Researcher: How can a nanobody hold a site that mixes charged helices with loops offering exposed backbone and small nonpolar patches? The target is a Bacteroidota antitoxin Xre/MbcA/ParS-like toxin-binding domain-containing protein, possibly just one domain of it.

Target: MAIRRKASVVSPRLAARKVTAKVSHPASVSIIYSGMEQSENQMTPFEKMEKLHQGISKAHLERLKVRTELDYDKLSHVLSVTRSTLIKKKGEQKYSFAVGERILDLADIYSYGYKVFEDEVKFRDWMFKPNHALGGKAPYDILDNQFGRQEVRNLIGRIEYGVYS

Starting nanobody: QVQLQESGGGLVQAGGSLRLSCAASGSTSGIIEMGWYRQAPGKQRELLASILESGTTMYADSVKDRFTISRDNAKNTVYLQINSLKPEDTAVYYCNSLVFDGRRRALQYWGQGTQVTVSS

Computed backbone of the complex, before any changes:
């Protein structure tokens, strides 16, 4: 069988490369959904509602943990559940709707921060640095409730649009 | 950079089995997830299964009773055992990896794919 060639072999300046047998594509990725080109901050509210009703599993949490570098202690704090609750489930086992909603919400915040900062390491560092706009608290310190999560989103938005950055 | 090489595809009769392999090479220390996808002609590429660095697996509902993903960390290789094959499983099967590369940016890398053809 001939080697698969996508739309065209074009000049290096003018086209996105097509993958052949030995070449890899870098791509944007979802925080918790494997192989998904649409990150959580790009989902509509209805798309997120659909994902929540499908259920959020231990595997999604594990991916969140890896993508954010939050350990179980930190995730327990942000998600307002015990470490035991987070750890006991395996693989495709689903968390409660409320815990799943918080997992997706955290993924949304991280996907937005990664987009805006264009540097995952810098965004993760920013989450733990004291912030004057938060009265000296780090953004991480206020993620354990919906009002704090919204305030963190607002801060990221100010950075994106150059207001109080 | 990570390169992915799939193997193990081919022609198989309905009801048969194949084991697909995907070997990763290059800067593999940052691999945090590897997975298998397929794309039939005229269809969108779909996730079948993935495995995290921790060993945690995910499966598409459509295949979780018939497909099994596994990994050999020493060889940076993932496998997809595909059983009870049906003509509708005919597709190109792709390996994918998620890698923290350089400044801990998450990047996806794709293999070239291996053809699986299931005859009735």
């Amino acid at each position: 069988m001939a080697i698969r060639r996508k739309a065209s072999v074009v000049s290096p300046r003018l086209a996105a490369r097509k993958v052949t047998a030995k070449v890899s594509h870098p791509a944007s990725v979802s925080i918790i959904y494997s192989g998904m080109e649409q990150s959580e901050n790009q989902m509509t509210p209805f798309e997120k509602m659909e994902k929540l009703h499908q259920g959020i599993s231990k595997a999604h949490l594990e991916r969140l943990k890896v993508r954010t570098e939050l350990d179980y202690d930190k995730l327990s704090h942000v998600l307002s559940v015990t470490r035991s609750t987070l750890i006991k489930k395996k693989g495709e086992q689903k968390y409660s709707f409320a815990v799943g909603e918080r997992i997706l919400d955290l993924a949304d915040i991280y996907s937005y921060g990664y987009k805006v900062f264009e540097d995952e390491v810098k965004f993760r560092d920013w989450m733990f640095k004291p912030n004057h706009a938060l009265g000296g608290k780090a953004p991480y310190d206020i993620l354990d409730n919906q009002f704090g999560r919204q305030e963190v989103r607002n801060l990221i938005g100010r950075i994106e649009y150059g207001v109080y950055s | 950079q990570v390169q992915l090489q799939e193997s193990g595809g081919g022609l198989v009769q309905a009801g048969g089995s194949l084991r697909l392999s995907c070997a990763a090479s290059g800067s593999t220390s940052g691999i945090i997830e590897m997975g298998w996808y397929r794309q039939a002609p005229g269809k969108q590429r779909e996730l079948l299964a993935s495995i995290l660095e921790s060993g945690t697996t995910m499966y598409a509902d459509s295949v979780k009773d018939r497909f099994t993903i596994s990994r050999d960390n020493a060889k940076n290789t993932v496998y997809l055992q595909i059983n009870s094959l049906k003509p509708e499983d005919t597709a190109v099967y792709y390996c994918n990896s998620l890698v923290f590369d350089g400044r801990r940016r998450a990047l996806q890398y794709w293999g070239q794919g291996t053809q699986v053809t299931v005859s009735s």

Modeller: It must match both charge and shape. Every structure and effect on binding here is computed from a predicted interface, not measured. Numbering is sequential along each chain, and the parent is the best nanobody so far.

Researcher: Does asparagine in place of the nanobody's Leu52, in CDR2, improve binding, or is it a liability?

Modeller: It's a large predicted liability. Leucine lies against the target's Glu62 and Arg63, whose side chains have nonpolar stems. With the polar amide, no reliable binding arrangement emerges.

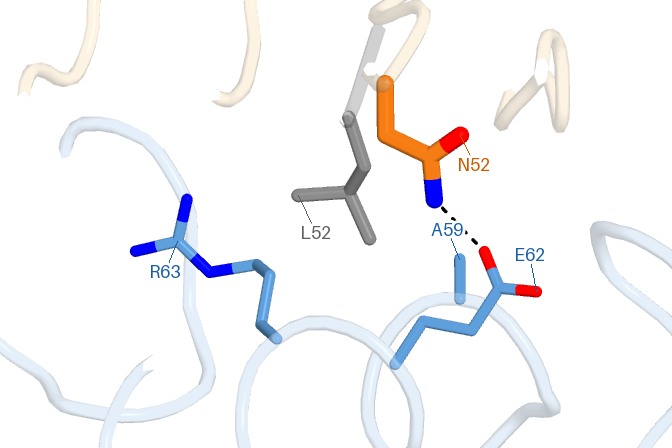
Asparagine (new, orange) in place of Leu52 (old, gray), near target Ala59, Glu62 and Arg63 (blue). Each close-up shows one of several predicted models, with close polar atoms joined by dashes; a bond that most other predictions lack is treated as absent in the text.

Researcher: With threonine in place of Leu52, which direction would binding move?

Modeller: Sharply downward, most likely. Again the nanobody finds no dependable position. Threonine is shorter and partly polar, so it probably cannot cover those stems.

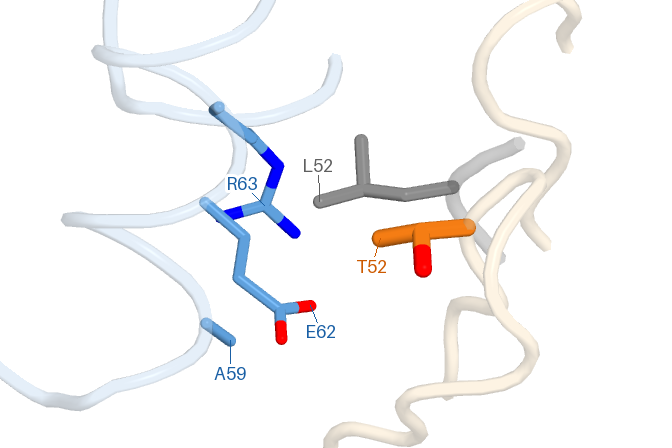
Threonine in place of Leu52, near target Ala59, Glu62 and Arg63.

Researcher: Could glycine in place of Ser54, with arginine in place of Leu98, cost some grip?

Modeller: Yes, the predicted grip loosens greatly, and the placement becomes uncertain. Glycine lacks the hydroxyl that bonds to the target's Glu62. Leu98 grazes the target's Arg63 and Arg67, which could repel an arginine. Either substitution may be responsible.

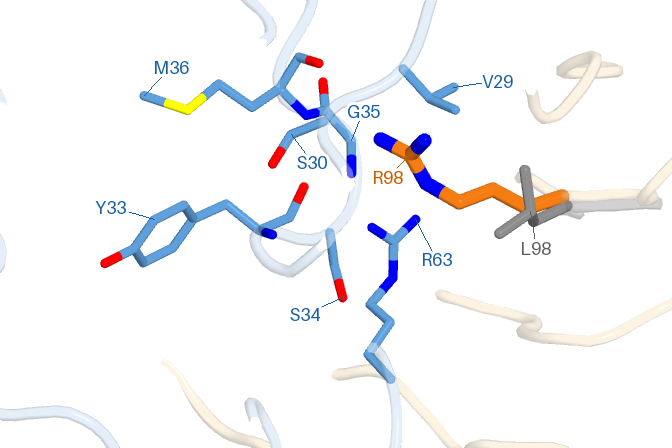
Arginine in place of Leu98, overlaid on the parent's pose, near target Val29, Ser34 and Arg63.

Researcher: What is your verdict on tyrosine in place of Phe100, in CDR3?

Modeller: A predicted help, and it becomes the parent. Phenylalanine only brushes the target's Glu69 and Glu120. Tyrosine rests against the target's Arg67 and Glu120 and hydrogen-bonds to both, so the added hydroxyl seems to suit this polar spot. The nanobody also shifts, its Arg103 gaining a salt bridge to the target's Glu69.

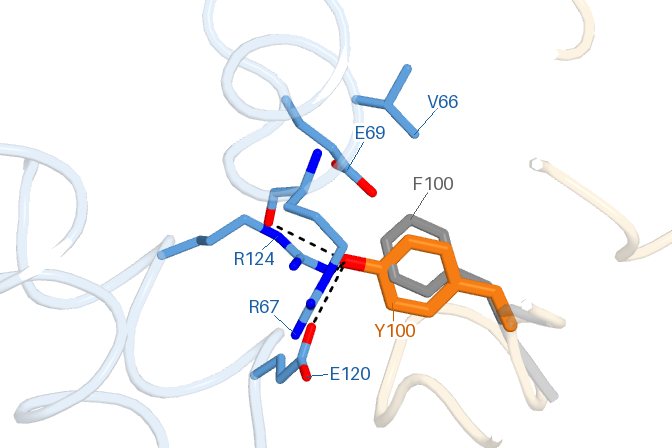
Tyrosine in place of Phe100, near target Arg67, Glu69 and Glu120.

Researcher: Is leucine in place of Glu33, with glutamine in place of Arg105, harmful or helpful?

Modeller: Very harmful in the prediction, leaving no credible pose. Glu33, in CDR1, hydrogen-bonds to the target's Ser34 and pairs with its Arg63, and leucine can do neither. Arg105 has little contact to lose, so I suspect position 33, though the pair cannot prove it.

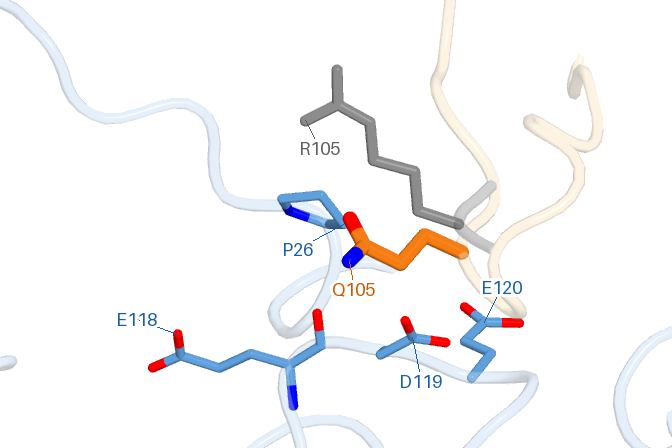
Glutamine in place of Arg105, overlaid on the parent's pose, near target Pro26, Glu118 and Glu120.

Researcher: Does lysine in place of Arg104 improve binding?

Modeller: It's predicted to be neutral, so the parent stays. The salt bridge to the target's Asp119 becomes simple packing, while the backbone hydrogen bond to its Glu120 survives. New contacts with the target's Ala21 and Val23 may compensate.

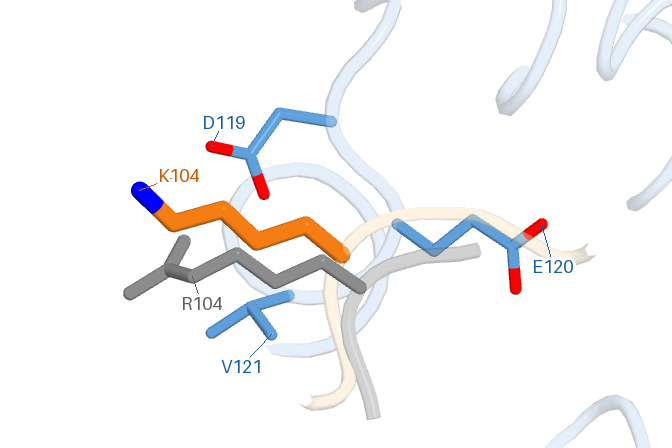
Lysine in place of Arg104, near target Asp119, Glu120 and Val121.

Researcher: Where would binding go with histidine in place of Arg103 and aspartate in place of Ala106?

Modeller: Far downward, most likely. Histidine still touches the target's Val121 but loses the bridge to its Glu69. Aspartate pairs with the target's Arg67, yet sits near its like-charged Glu120. The pose moves, and the nanobody's Tyr100 and Arg104 each lose a hydrogen bond. One new salt bridge apparently cannot repay all that.

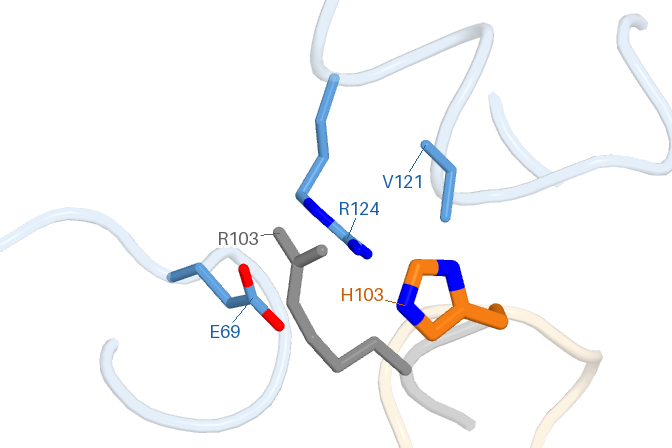
Histidine in place of Arg103, near target Glu69, Val121 and Arg124.

Researcher: Could glutamine in place of Ser50, with lysine in place of Met58, weaken the hold?

Modeller: Yes, the modelled hold loosens. Glutamine keeps serine's hydrogen bond to the target's Ser34. Position 58 trades packing on the target's Ala59 and His60 for a salt bridge to its Glu62. The nanobody shifts and its Leu47, Leu52 and Thr56 each lose a contact, which may explain the cost.

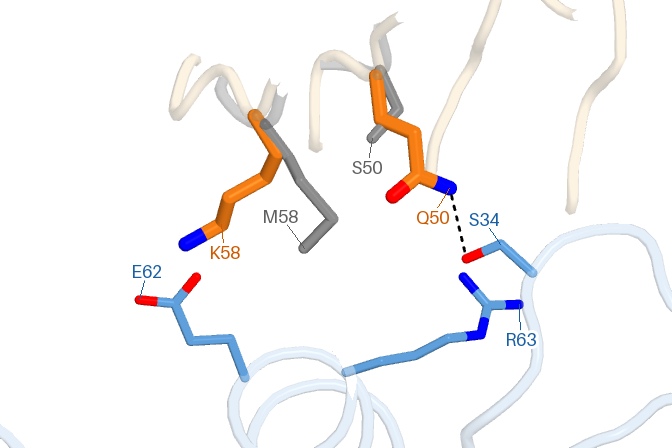
Glutamine in place of Ser50 and lysine in place of Met58, with the parent overlaid on the new pose, near target Ser34, Glu62 and Arg63.

Researcher: Are arginine in place of Tyr100 and tryptophan in place of Arg105 a help or a hindrance?

Modeller: Neither, really, by prediction. Position 100 gives up the target's Arg67 and Glu120 for a bridge to its Glu69, close to its positive Arg124. Tryptophan spreads over the target's Pro26, Tyr114 and Glu118, where arginine did little. Gains and losses may cancel, and the parent stays.

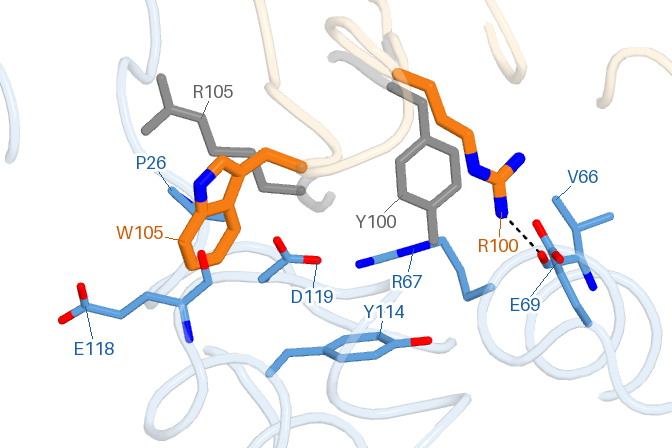
Arginine in place of Tyr100 and tryptophan in place of Arg105, with the parent overlaid on the new pose, near target Pro26, Glu69, Tyr114 and Glu118.

Researcher: Is leucine in place of Arg105 harmful or helpful?

Modeller: Roughly neutral as computed, and it isn't kept. Leucine settles against the target's Glu118, but the shifted nanobody loses hydrogen bonds to the target's Glu62 and Arg67. The charge at 105 looks dispensable.

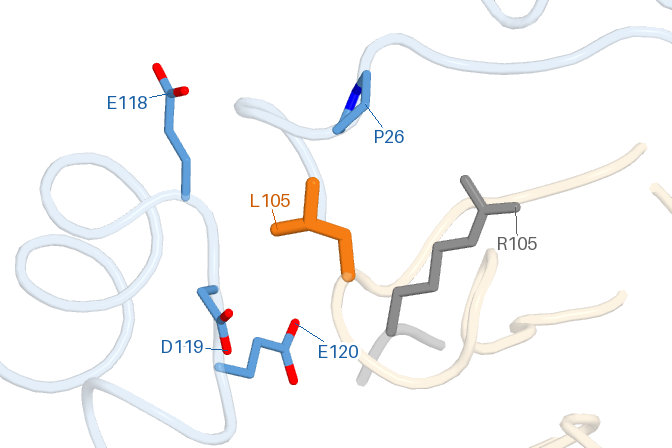
Leucine in place of Arg105, near target Pro26, Glu118 and Glu120.

Researcher: Is lysine in place of Glu33 an improvement or a liability?

Modeller: A severe predicted liability, with no trustworthy pose. It puts a positive charge where glutamate paired with the target's Arg63. This round isolates position 33, suggesting that the salt bridge matters.

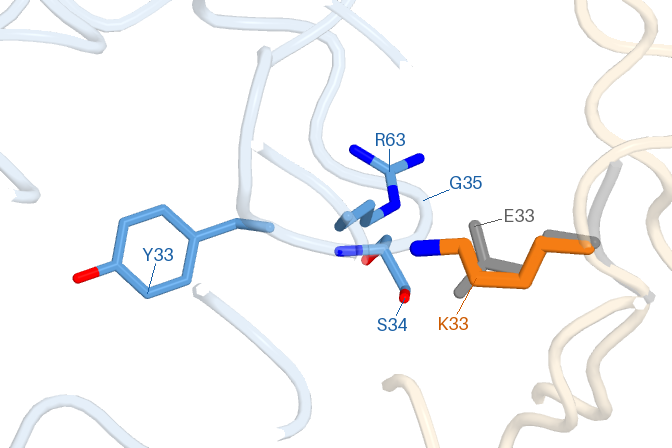
Lysine in place of Glu33, overlaid on the parent's pose, near target Ser34 and Arg63.

Researcher: Which way would valine in place of Ile32 move binding?

Modeller: Downward, most likely. Both residues touch the target's Val66, and CDR3 even gains contacts, so the contacts don't explain the drop. Valine, one carbon smaller, may fit less snugly.

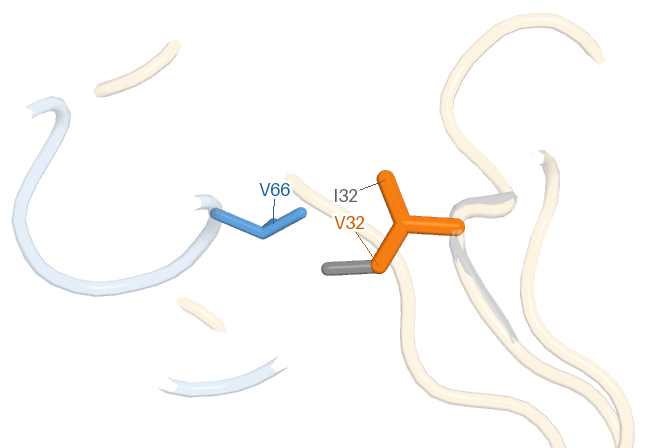
Valine in place of Ile32, with the parent overlaid on the new pose, near target Val66.

Researcher: Could valine in place of Leu107, with asparagine in place of Gln108, cost some grip?

Modeller: No, the predicted grip tightens, and both enter the parent. Leucine had no lasting contact, whereas valine nestles against the target's nonpolar Val23 and Pro26. Position 108 leaves the target's Val29, and its backbone hydrogen-bonds to the target's Ser24. Together they seem to fit this loop better, despite lost hydrogen bonds to the target's Glu62.

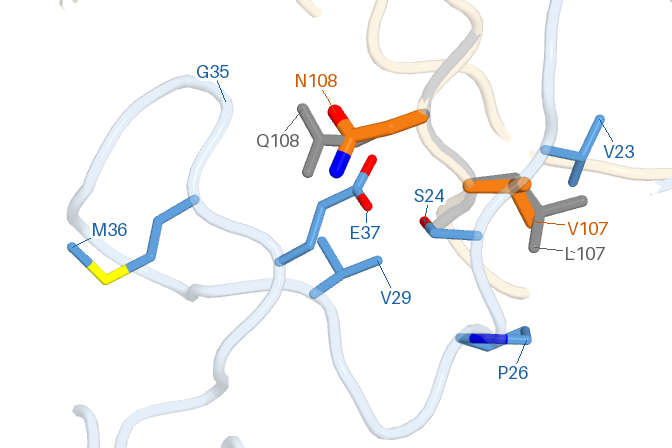
Valine in place of Leu107 and asparagine in place of Gln108, with the parent overlaid on the new pose, near target Val23, Ser24 and Pro26.

Researcher: Your verdict on arginine in place of Asn108?

Modeller: A major predicted hindrance. The bond to the target's Ser24 disappears, and the new positive charge approaches its Arg63, probably causing repulsion. The nanobody's framework Tyr37 also lets go of the target's Ser34.

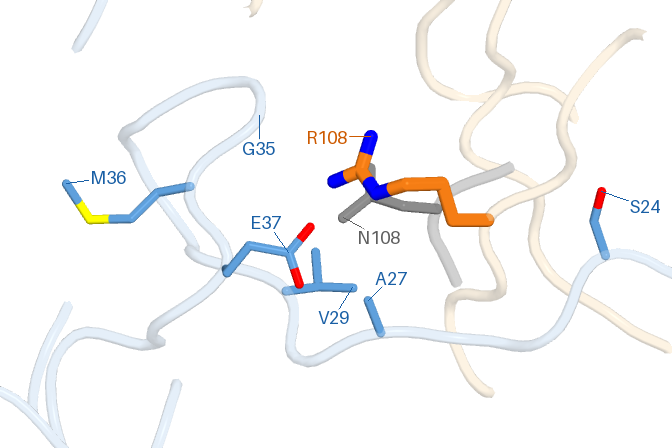
Arginine in place of Asn108, near target Ser24, Val29 and Gly35.

Researcher: Is alanine in place of Val99 harmful or helpful?

Modeller: Helpful in the prediction, and it joins the parent. Neither residue steadily touches the target, so the effect is presumably indirect. The nanobody's Glu53 gains contact with the target's Val66, perhaps because the loops settle differently.

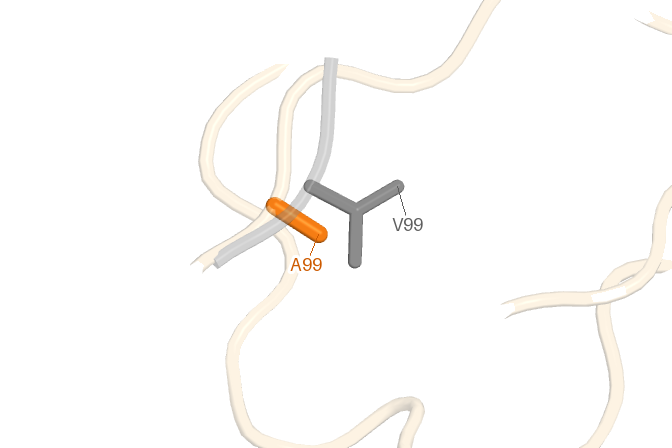
Alanine in place of Val99, with no target residue close enough to draw.

Researcher: Does valine in place of Leu52 improve binding?

Modeller: No, it's a predicted liability. Leucine now spans the target's Glu62, Arg63 and Val66. Valine reaches only that Val66, which the nanobody's Glu53 stops touching. With the polar substitutions, this suggests position 52 needs both length and nonpolar character.

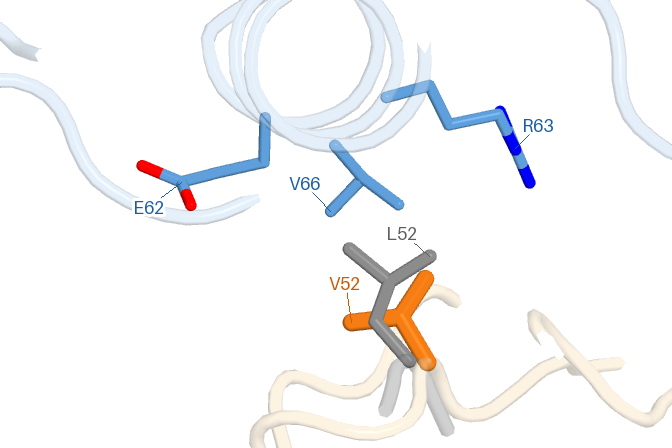
Valine in place of Leu52, near target Glu62, Arg63 and Val66.

Researcher: Where would aspartate in place of Glu33, with tyrosine in place of Arg104, take binding?

Modeller: Steeply downward, most likely. Aspartate keeps the bonds to the target's Ser34 and Arg63 but no longer packs against that arginine. Tyrosine loses the bridge to the target's Asp119 and contact with its Val121. The pose shifts, and neither substitution can be blamed alone.

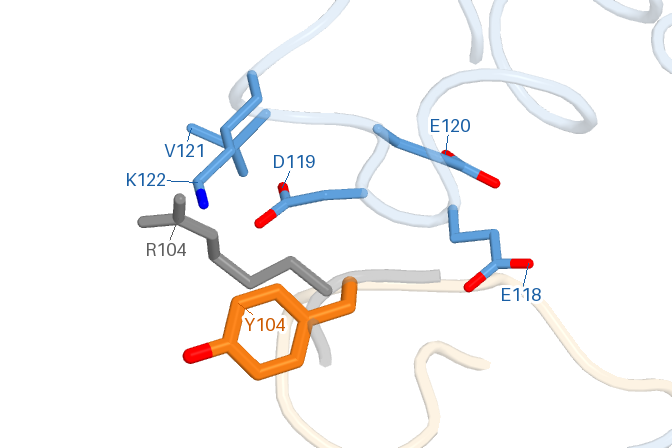
Tyrosine in place of Arg104, near target Asp119, Glu120 and Val121.

Researcher: Which design comes out best overall?

Modeller: The one carrying Ala99, Tyr100, Val107 and Asn108. It is predicted to bind far better than the start, with a confidently modelled interface.

Final nanobody: QVQLQESGGGLVQAGGSLRLSCAASGSTSGIIEMGWYRQAPGKQRELLASILESGTTMYADSVKDRFTISRDNAKNTVYLQINSLKPEDTAVYYCNSLAYDGRRRAVNYWGQGTQVTVSS

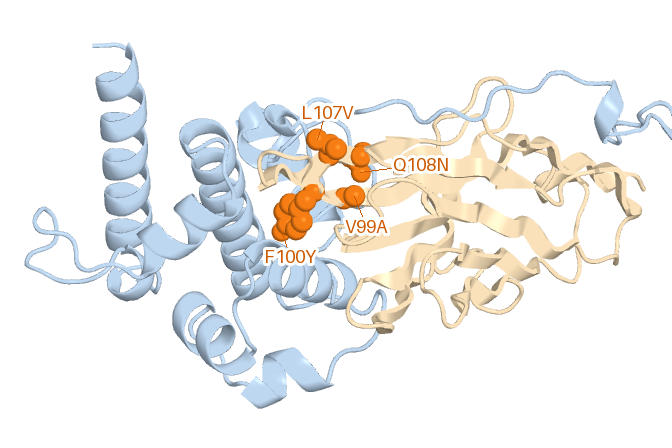
The final complex, with the target pale blue, the nanobody pale orange and the substituted side chains as orange spheres.

Researcher: What does this target want from a binder?

Modeller: The predictions favor glutamate at nanobody position 33, facing the target's Ser34 and Arg63, and a long nonpolar leucine at 52, across its Glu62, Arg63 and Val66. They prefer isoleucine to valine at 32. In CDR3 they favor a small residue at 99, tyrosine at 100 bonding to the target's Glu120, and valine with asparagine at 107 and 108 along the target's Val23 to Pro26. Position 104 accepts arginine or lysine beside the target's Asp119, and 105 tolerates leucine. They disfavor shorter or polar residues at 52, positive charge at 33 or 108 near the target's Arg63, and new salt bridges that come at the expense of existing contacts.